A glutamate on one helix of this target is the natural place to start: four side chains from a single binder loop gather around it. The target is an archaeal transcription regulator, an AsnC/Lrp ligand-binding domain-containing protein, and the sequence shown may be one domain of it. The binder is a nanobody. Every structure and outcome below is a computer model's reading of the interface, not a laboratory measurement.

Target sequence: MQSGISVFIGAVTDEKIKTANIVASIRPVKGVKTIYELTGTLDLLIFAQSDSLHEINNLVEAVRACGGVKETTTYIVLESTENKQ

Starting binder sequence: QVQLVESGGGLVQAGGSLRLACIASGRTFNTYVMAWFRQAPGKEREFVAAIVLSSGNTYYGESVKGRFTISRDNAKNTVYLQMNRLKPEDTAVYFCAAEVRTSSSYLSEKFEIFWGQGTQVTVSS

Predicted complex (target, then binder):
């Protein structure tokens, strides 16, 4: 049985804190794989993976607590389609 | 809506300790996180430590991990930062911050961040 849950966390950050410092605070959080700095309405999009929903909740909590983050939206990946040709 | 007052800053020799306090007042019951940040002259504001009030879980910046401890006293709406083995590079203005939940949906949460005025910590060599 394969386990593992993929999630994207969209974040809006506090302008008083430089984005690079927020990214540095998030990088050591267990499960975080990639952090994208974006144009548009979100400042960061964080790709993470974990073995359970409980661990995803802990991961989201850590992102909120140590990053200067004003808003999060969690997107749980239900299905993925890889377009390899 | 939330007022934060820091205290406990001052001058201390390298290797010494200080304990900062942050007292929260106002509409505090929706507070999700209490945190400490610091800002040295000419530098950006840096995350130091946080405590999530519902879970009690704590988080630390890499440069202070193992030396600083954040704790709370829920009866007094007070959060403390115990700073041990202080170094000259810890010299900064330390700010208390509160993340107050303003809305929540199943997958989305929004917070307003309130800041204190800051307290100076100076570590001499």
């Amino acid at each position: 049985m394969q386990s593992g849950i993929s999630v994207f966390i969209g974040a809006v950050t506090d302008e008083k804190i430089k984005t690079a410092n927020i990214v540095a605070s998030i990088r050591p959080v267990k499960g975080v794989k990639t952090i994208y700095e974006l144009t548009g309405t979100l400042d960061l999009l964080i790709f993470a993976q974990s073995d359970s929903l409980h661990e995803i909740n802990n991961l989201v909590e850590a992102v909120r607590a140590c990053g200067g983050v004003k808003e999060t939206t969690t997107y749980i990946v239900l299905e993925s389609t890889e377009n390899k040709q | 809506q939330v007022q934060l007052v820091e205290s406990g800053g001052g001058l201390v020799q390298a290797g010494g300790s200080l304990r900062l306090a942050c007292i929260a007042s106002g509409r505090t019951f929706n507070t999700y996180v209490m945190a400490w940040f610091r800002q040295a002259p000419g530098k950006e504001r840096e995350f130091v430590a946080a405590i999530v009030l519902s879970s009690g879980n704590t988080y630390y910046g890499e440069s202070v991990k193992g030396r600083f401890t954040i704790s709370r006293d829920n009866a007094k709406n007070t959060v403390y930062l115990q700073m041990n083995r202080l170094k000259p590079e810890d010299t900064a203005v330390y700010f208390c911050a509160a993340e107050v939940r303003t809305s929540s949906s199943y997958l989305s949460e929004k917070f307003e961040i309130f800041w204190g005025q800051g307290t100076q910590v100076t570590v001499s060599s």

Numbering runs sequentially along each chain, so it differs from the usual antibody schemes. The glutamate is the target's Glu61, and the binder's Val52, Ser55, Asn57 and Tyr59, all in CDR2, meet it. Nearby, the target's Arg64 faces Tyr32 from CDR1 and Glu109 and Phe111 from CDR3. CDR3 also runs along the target strand from Lys70 to Thr74, largely through backbone hydrogen bonds. The starting design is the first baseline, and each step is compared with the baseline of the moment.

## Step 1: p.Glu109Asp/p.Lys110Leu

In CDR3, Glu109 forms a salt bridge with the target's Arg64 and a backbone-to-backbone hydrogen bond with Thr72, while Lys110 packs against the target's Glu71. Does p.Glu109Asp/p.Lys110Leu confer improved predicted recognition of the target?

No, predicted recognition worsens, and by a large margin. The model finds no placement it trusts for either new residue. Aspartate keeps the charge but is shorter, and leucine gives up a positive charge beside Glu71; either could plausibly hurt, and the pair cannot be separated. The baseline stays.

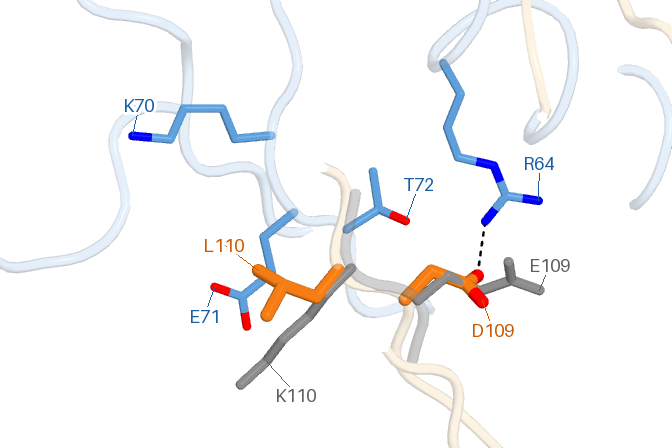
Close-up of p.Glu109Asp/p.Lys110Leu, with old side chains gray, new ones orange and the target's Arg64, Lys70, Glu71 and Thr72 blue. In every panel, a dashed line is a polar contact in that particular model; a bond that most other predictions lack is treated as absent in the text.

## Step 2: p.Ser108Pro/p.Phe111Tyr

Ser108 hydrogen-bonds to the target's Thr73 and packs on it. Phe111 packs on the target's Arg64 and Lys70, with a backbone-to-backbone bond to Lys70. If you can, please tell me: with the p.Ser108Pro/p.Phe111Tyr variant, is the binder predicted to become less sticky toward the target?

Yes, far less sticky. No reliable pose emerges. Proline cannot offer the polar side chain that serine had, which may contribute, but the tyrosine arrived alongside it and the blame stays shared. The baseline is unchanged.

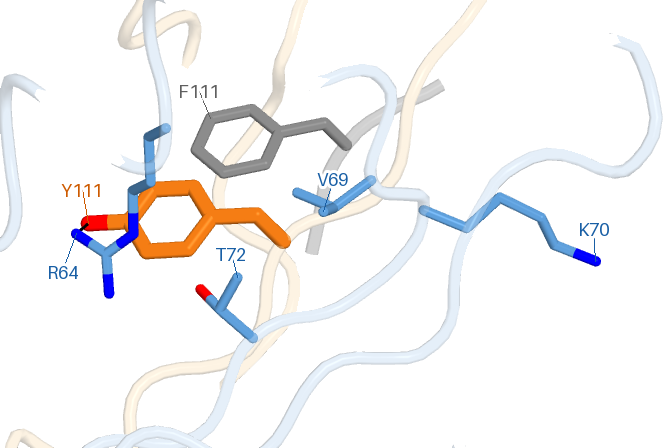
Close-up of p.Phe111Tyr with the target's Arg64, Val69, Lys70 and Thr72.

## Step 3: p.Val52Ile/p.Ser108Lys

Val52, in CDR2, packs on the target's Glu61; Ser108 has the Thr73 contacts just described. Would you be able to tell me whether p.Val52Ile/p.Ser108Lys damages the predicted interface between this binder and the target?

Yes, binding likely suffers badly. The model cannot settle either residue against the target. Isoleucine is a modest change, whereas lysine puts a long, charged chain where a small polar one sat, so the second swap is the easier suspect. That is only an inference. The baseline stands.

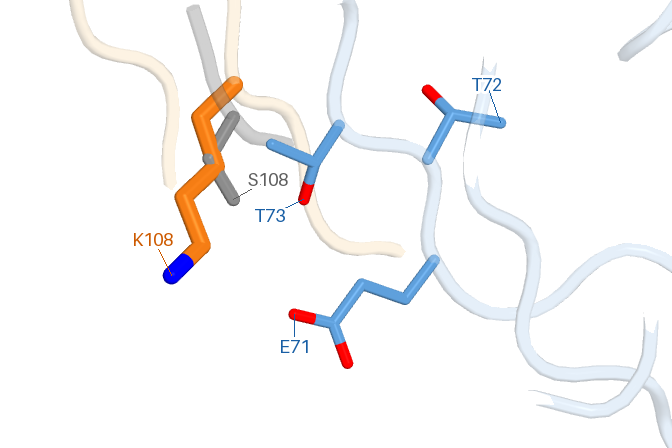
Close-up of p.Ser108Lys with the target's Glu71, Thr72 and Thr73.

## Step 4: p.Asn57Asp

Asn57, in CDR2, hydrogen-bonds to the target's Glu61. Which better describes the p.Asn57Asp variant: a stronger predicted binder than the baseline, or a weaker one?

A weaker one, by a wide margin in the prediction. The modelled complex loses its dependable pose. This swap comes alone, and it exchanges a neutral amide for a negative charge beside a glutamate, so repulsion between like charges is a likely reason. Asn57 is kept.

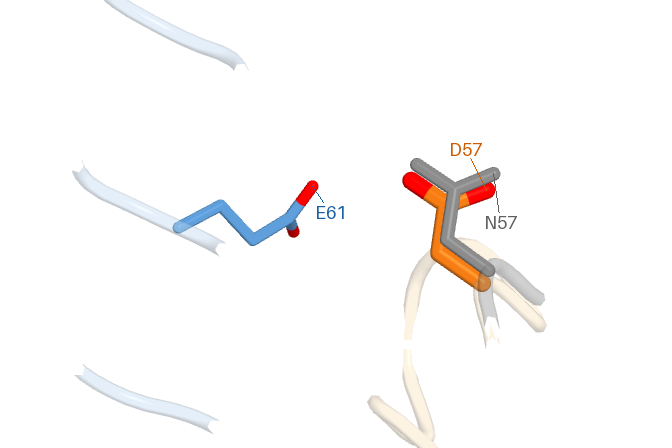
Close-up of p.Asn57Asp with the target's Glu61.

## Step 5: p.Val52Lys

Val52 again, still packed on the target's Glu61, now swapped by itself. True or false: with p.Val52Lys, the binder is predicted no longer to bind the target as well as the baseline does.

True, it is predicted to bind much less well. One might expect a lysine to be drawn to Glu61, yet the model offers no pose to rely on. Opposite charges are evidently not enough here; perhaps the spot suits a compact, nonpolar side chain better than a long charged one. Val52 remains in the baseline.

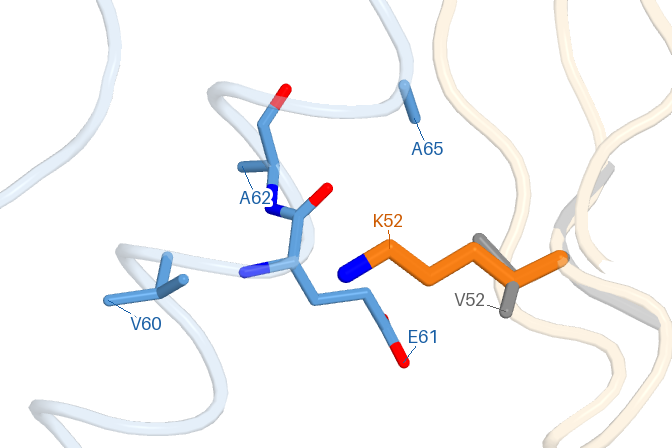
Close-up of p.Val52Lys, laid onto the earlier design's pose, with the target's Val60, Glu61, Ala62 and Ala65.

## Step 6: p.Tyr59Lys/p.Ile113Trp

Tyr59, in CDR2, hydrogen-bonds to the target's Glu61 and packs on Glu61, Ala62, Ala65 and Cys66. Ile113, in CDR3, packs on the target's Asp14 and Lys70. Does p.Tyr59Lys/p.Ile113Trp give this binder better predicted affinity for the target than the baseline has?

No, much poorer affinity is predicted. Neither replacement is placed with confidence. Losing tyrosine's broad aromatic ring would be expected to cost packing, but the bulkier tryptophan may matter as well. The baseline carries on as it was.

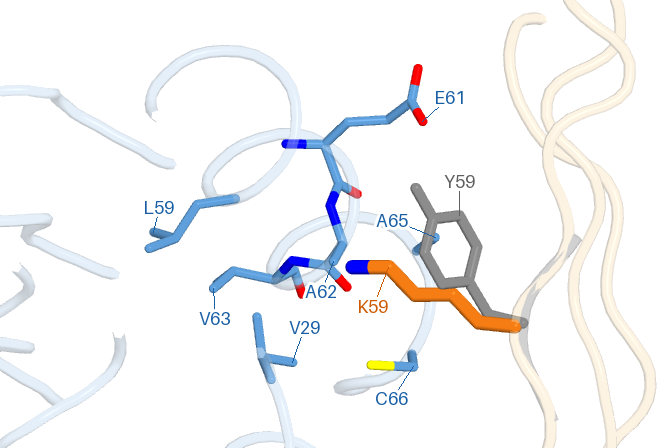
Close-up of p.Tyr59Lys, laid onto the earlier design's pose, with the target's Val29, Leu59, Glu61, Ala62, Val63, Ala65 and Cys66.

## Step 7: p.Glu109Lys/p.Ile113Val

Here Glu109 gives up its salt bridge to the target's Arg64, and Ile113, packed on Asp14 and Lys70, is trimmed slightly. Does p.Glu109Lys/p.Ile113Val confer improved predicted recognition of the target?

No, predicted recognition worsens greatly, with no trustworthy pose. Lysine would set positive against positive at Arg64, a likely source of trouble, though the valine swap is not ruled out. The baseline holds.

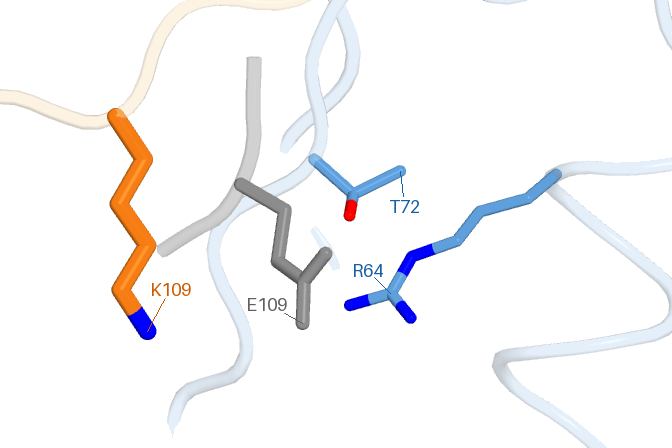
Close-up of p.Glu109Lys, laid onto the earlier design's pose, with the target's Arg64 and Thr72.

## Step 8: p.Leu107Ile

Leu107, in CDR3, is listed with just one contact, a backbone-to-backbone hydrogen bond with the target's Thr74. If you can, please tell me: with the p.Leu107Ile variant, is the binder predicted to become less sticky toward the target?

No, about equally sticky. The backbone bond survives, and isoleucine also packs on the target's Thr73. That extra contact brings no predicted gain, perhaps because the two side chains are so alike in size and polarity. Leu107 stays in the baseline.

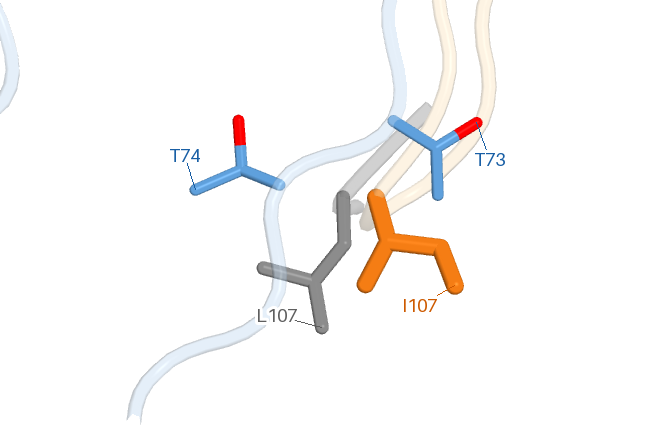
Close-up of p.Leu107Ile with the target's Thr73 and Thr74.

## Step 9: p.Ser55Thr

Ser55, in CDR2, hydrogen-bonds to the target's Glu61. Would you be able to tell me whether p.Ser55Thr damages the predicted interface between this binder and the target?

No, binding likely holds at about the same level. Threonine keeps the hydroxyl group and the hydrogen bond to Glu61, which fits the unchanged outcome. The baseline keeps its serine.

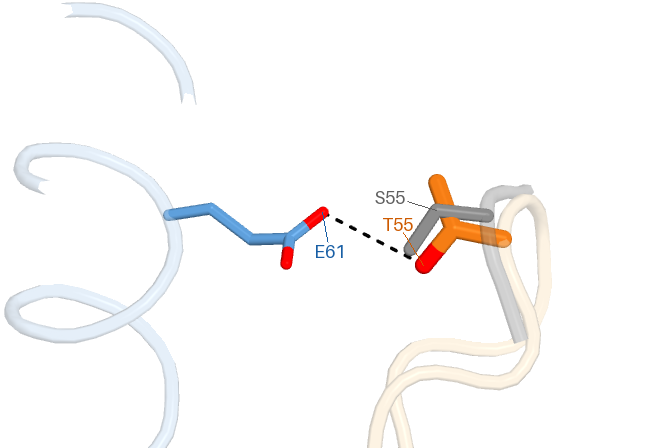
Close-up of p.Ser55Thr with the target's Glu61.

## Step 10: p.Val33Trp/p.Ile113Asp

Val33, in CDR1, packs on the target's Ala65; Ile113 packs on Asp14 and Lys70. Which better describes the p.Val33Trp/p.Ile113Asp variant: a stronger predicted binder than the baseline, or a weaker one?

A far weaker one, as modelled, with neither residue confidently placed. Tryptophan is much larger than valine, and aspartate brings a negative charge near the target's Asp14. Both are plausible problems, and the step cannot rank them. The baseline is retained.

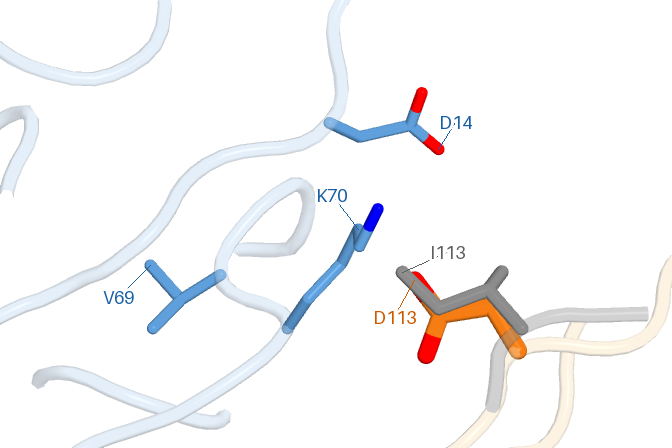
Close-up of p.Ile113Asp with the target's Asp14, Val69 and Lys70.

## Step 11: p.Leu107Phe

Leu107 still has its backbone-to-backbone bond with the target's Thr74. True or false: with p.Leu107Phe, the binder is predicted no longer to bind the target as well as the baseline does.

False; it is predicted to bind better now. The listed contact at 107 is the same backbone bond, so the contacts don't explain the gain. Phenylalanine's larger aromatic surface may help. Phe107 joins the baseline.

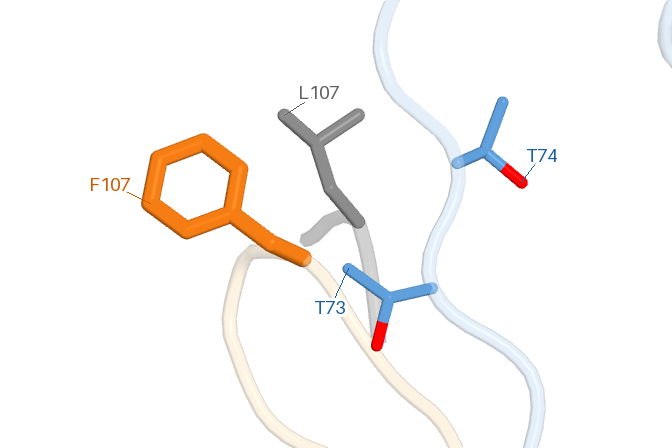
Close-up of p.Leu107Phe with the target's Thr73 and Thr74.

## Step 12: p.Val33Arg

Val33 packs on the target's Ala65, with Arg64 next door in the target's sequence. Does p.Val33Arg give this binder better predicted affinity for the target than the baseline has?

No, far poorer affinity is predicted, and the pose is no longer dependable. Arginine is long and charged where a small nonpolar side chain met an alanine, a probable mismatch. Val33 stays.

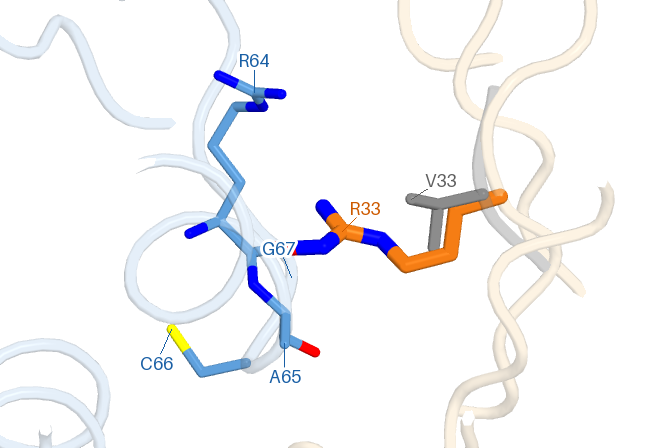
Close-up of p.Val33Arg with the target's Arg64, Ala65, Cys66 and Gly67.

## Step 13: p.Ser108Gly/p.Ile113Val

In the current baseline, Ser108 packs on the target's Thr73, and Ile113 on Asp14, Gly68 and Lys70. Does p.Ser108Gly/p.Ile113Val confer improved predicted recognition of the target?

No, predicted recognition worsens sharply, and the model commits to no pose. Glycine has no side chain to meet Thr73, and valine is a little smaller than isoleucine. Lost packing is a reasonable guess, with no way to divide it. The baseline is unaltered.

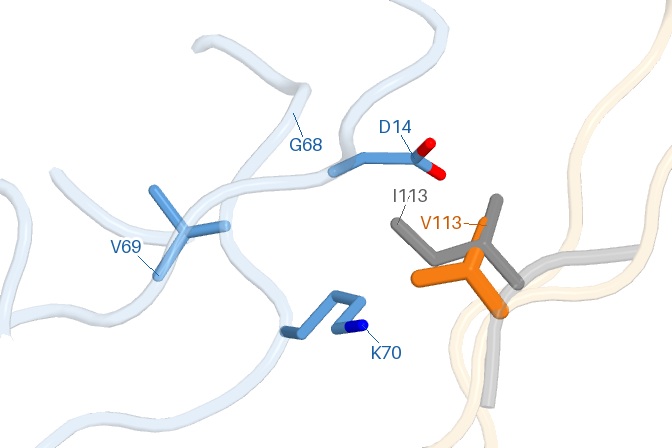
Close-up of p.Ile113Val with the target's Asp14, Gly68, Val69 and Lys70.

## Step 14: p.Ser55Asn/p.Ser108Asn

Ser55 hydrogen-bonds to the target's Glu61, and Ser108 packs on Thr73. If you can, please tell me: with the p.Ser55Asn/p.Ser108Asn variant, is the binder predicted to become less sticky toward the target?

No, it is predicted to become stickier. Asn55 keeps the bond to Glu61, and Asn108 now hydrogen-bonds to Thr73. Elsewhere, Tyr59 gains packing on the target's Cys66, Phe107 on Thr74 and Ile113 on Val69. Asparagine's longer polar side chain may suit both places, but the credit is joint. Both swaps enter the baseline.

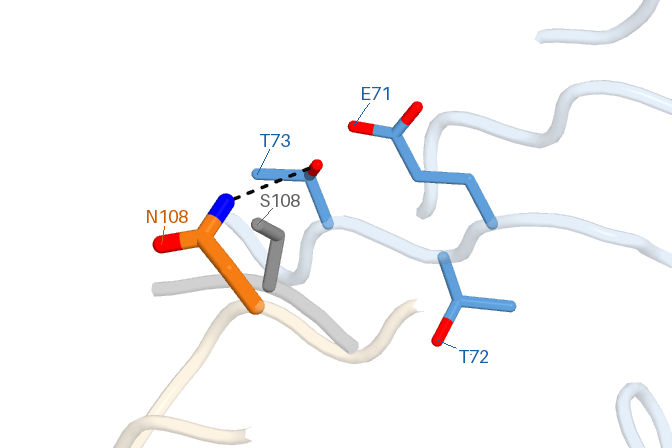
Close-up of p.Ser108Asn with the target's Glu71, Thr72 and Thr73.

## Step 15: p.Val33Arg

The swap from step 12 returns, now on a baseline with Asn55 and Asn108. Val33 still packs on the target's Ala65. Would you be able to tell me whether p.Val33Arg damages the predicted interface between this binder and the target?

Yes, binding likely suffers severely, again without a credible pose. The improved surroundings do not rescue it, which is consistent with a large charged side chain being unsuited to this spot. Val33 remains.

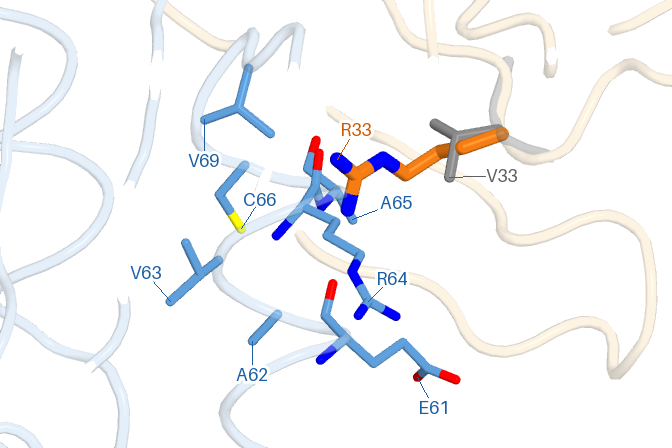
Close-up of p.Val33Arg, laid onto the earlier design's pose, with the target's Glu61, Ala62, Val63, Arg64, Ala65, Cys66 and Val69.

## Step 16: p.Val52Gly/p.Phe107Leu

Val52 packs on the target's Glu61. Phe107 packs on Thr74 and shares a backbone-to-backbone bond with it. Which better describes the p.Val52Gly/p.Phe107Leu variant: a stronger predicted binder than the baseline, or a weaker one?

A much weaker one, by prediction, though this time the pose can be read. Gly52 has only a marginal contact with Glu61, and Leu107 keeps the backbone bond but not the packing. Tyr32 and Glu109 lose their packing on the target's Arg64, and Ile113 loses Val69. Two smaller side chains probably mean less packing, with the shares unknown. The baseline keeps Val52 and Phe107.

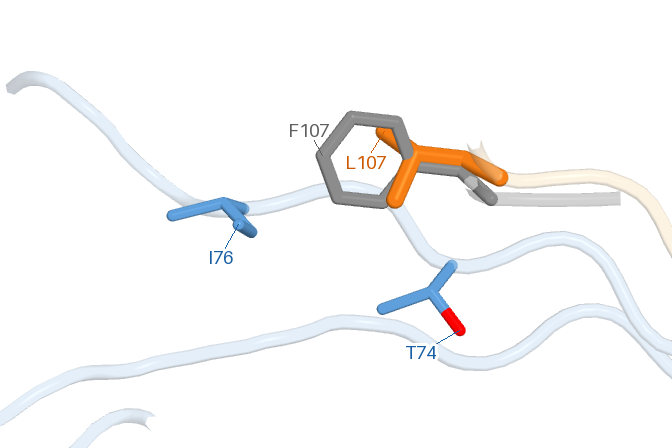
Close-up of p.Phe107Leu with the target's Thr74 and Ile76.

## Step 17: p.Glu99Tyr

Glu99, in CDR3, makes only marginal contact with the target's Arg64, Ala65, Gly68 and Val69. True or false: with p.Glu99Tyr, the binder is predicted no longer to bind the target as well as the baseline does.

False; it is predicted to bind better now. Tyr99 packs on Ala65 and Gly68, and its side chain hydrogen-bonds to the backbone of Ala65. There are losses too: Val33's packing on Ala65, Ile113's on Val69, and a hydrogen bond from Trp115 to the target's Asp14. A large aromatic side chain with a polar group seems to use this spot better. Tyr99 joins the baseline.

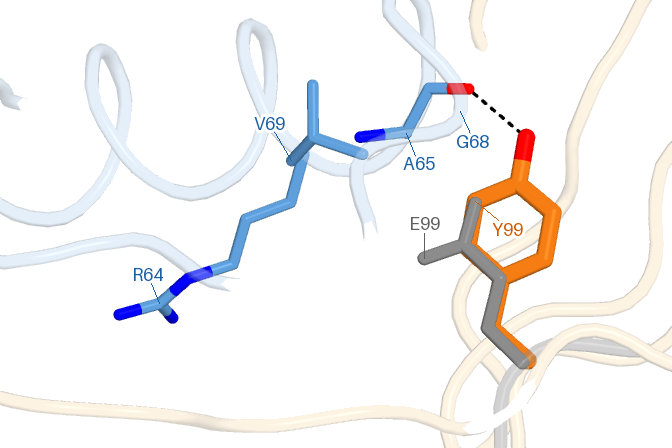
Close-up of p.Glu99Tyr with the target's Arg64, Ala65, Gly68 and Val69.

## Step 18: p.Tyr32Lys

Tyr32, in CDR1, packs on the target's Arg64. Does p.Tyr32Lys give this binder better predicted affinity for the target than the baseline has?

No, far poorer affinity is predicted, and confidence in the pose is lost. Lysine removes the aromatic ring and places a positive charge near another, a likely reason for the drop. Tyr32 stays.

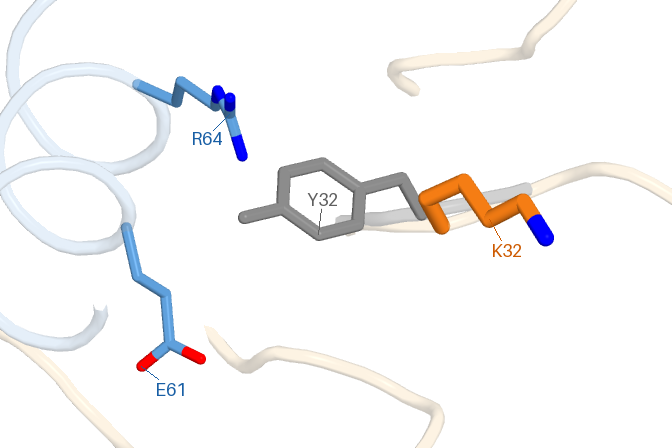
Close-up of p.Tyr32Lys, laid onto the earlier design's pose, with the target's Glu61 and Arg64.

## The design that results

The best design is the baseline set at step 17, carrying p.Ser55Asn, p.Glu99Tyr, p.Leu107Phe and p.Ser108Asn. It is predicted to bind far better than the start, and its modelled interface is held with moderate confidence.

Final binder sequence: QVQLVESGGGLVQAGGSLRLACIASGRTFNTYVMAWFRQAPGKEREFVAAIVLSNGNTYYGESVKGRFTISRDNAKNTVYLQMNRLKPEDTAVYFCAAYVRTSSSYFNEKFEIFWGQGTQVTVSS

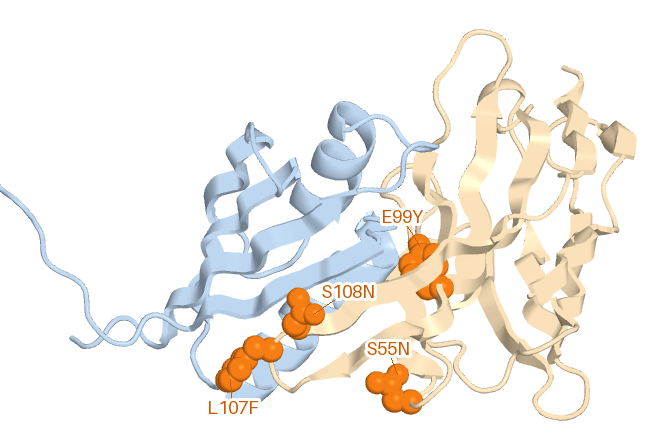
The whole final complex, with the target pale blue, the binder pale orange and the side chains that differ from the start shown as orange spheres.

## What this target wants from a binder

Around the target's Glu61, the predictions favor neutral side chains that can hydrogen-bond: Asn57, Tyr59, and serine, threonine or asparagine at 55. Aspartate at 57 is best avoided. Position 52 favors a small nonpolar side chain; lysine fails there alone, while isoleucine and glycine were tried only in pairs.

Near the target's Arg64 and Ala65, the predictions favor tyrosine at 32 and valine at 33. Lysine at 32 and arginine at 33 each fail alone. Tyrosine at 99 is favored over glutamate. Glutamate at 109 looks worth keeping opposite Arg64, though both of its replacements came with a second swap.

Along the target's strand, phenylalanine at 107 is favored over leucine, and isoleucine merely matches leucine. Asparagine at 108 looks promising beside Thr73, but its gain is shared with position 55. Proline, lysine and glycine at 108 appear only in losing pairs, as does every change at 113, so caution is sensible at both. Overall, the predictions favor matching polarity and size at each spot, and avoiding charges that repel the target's own.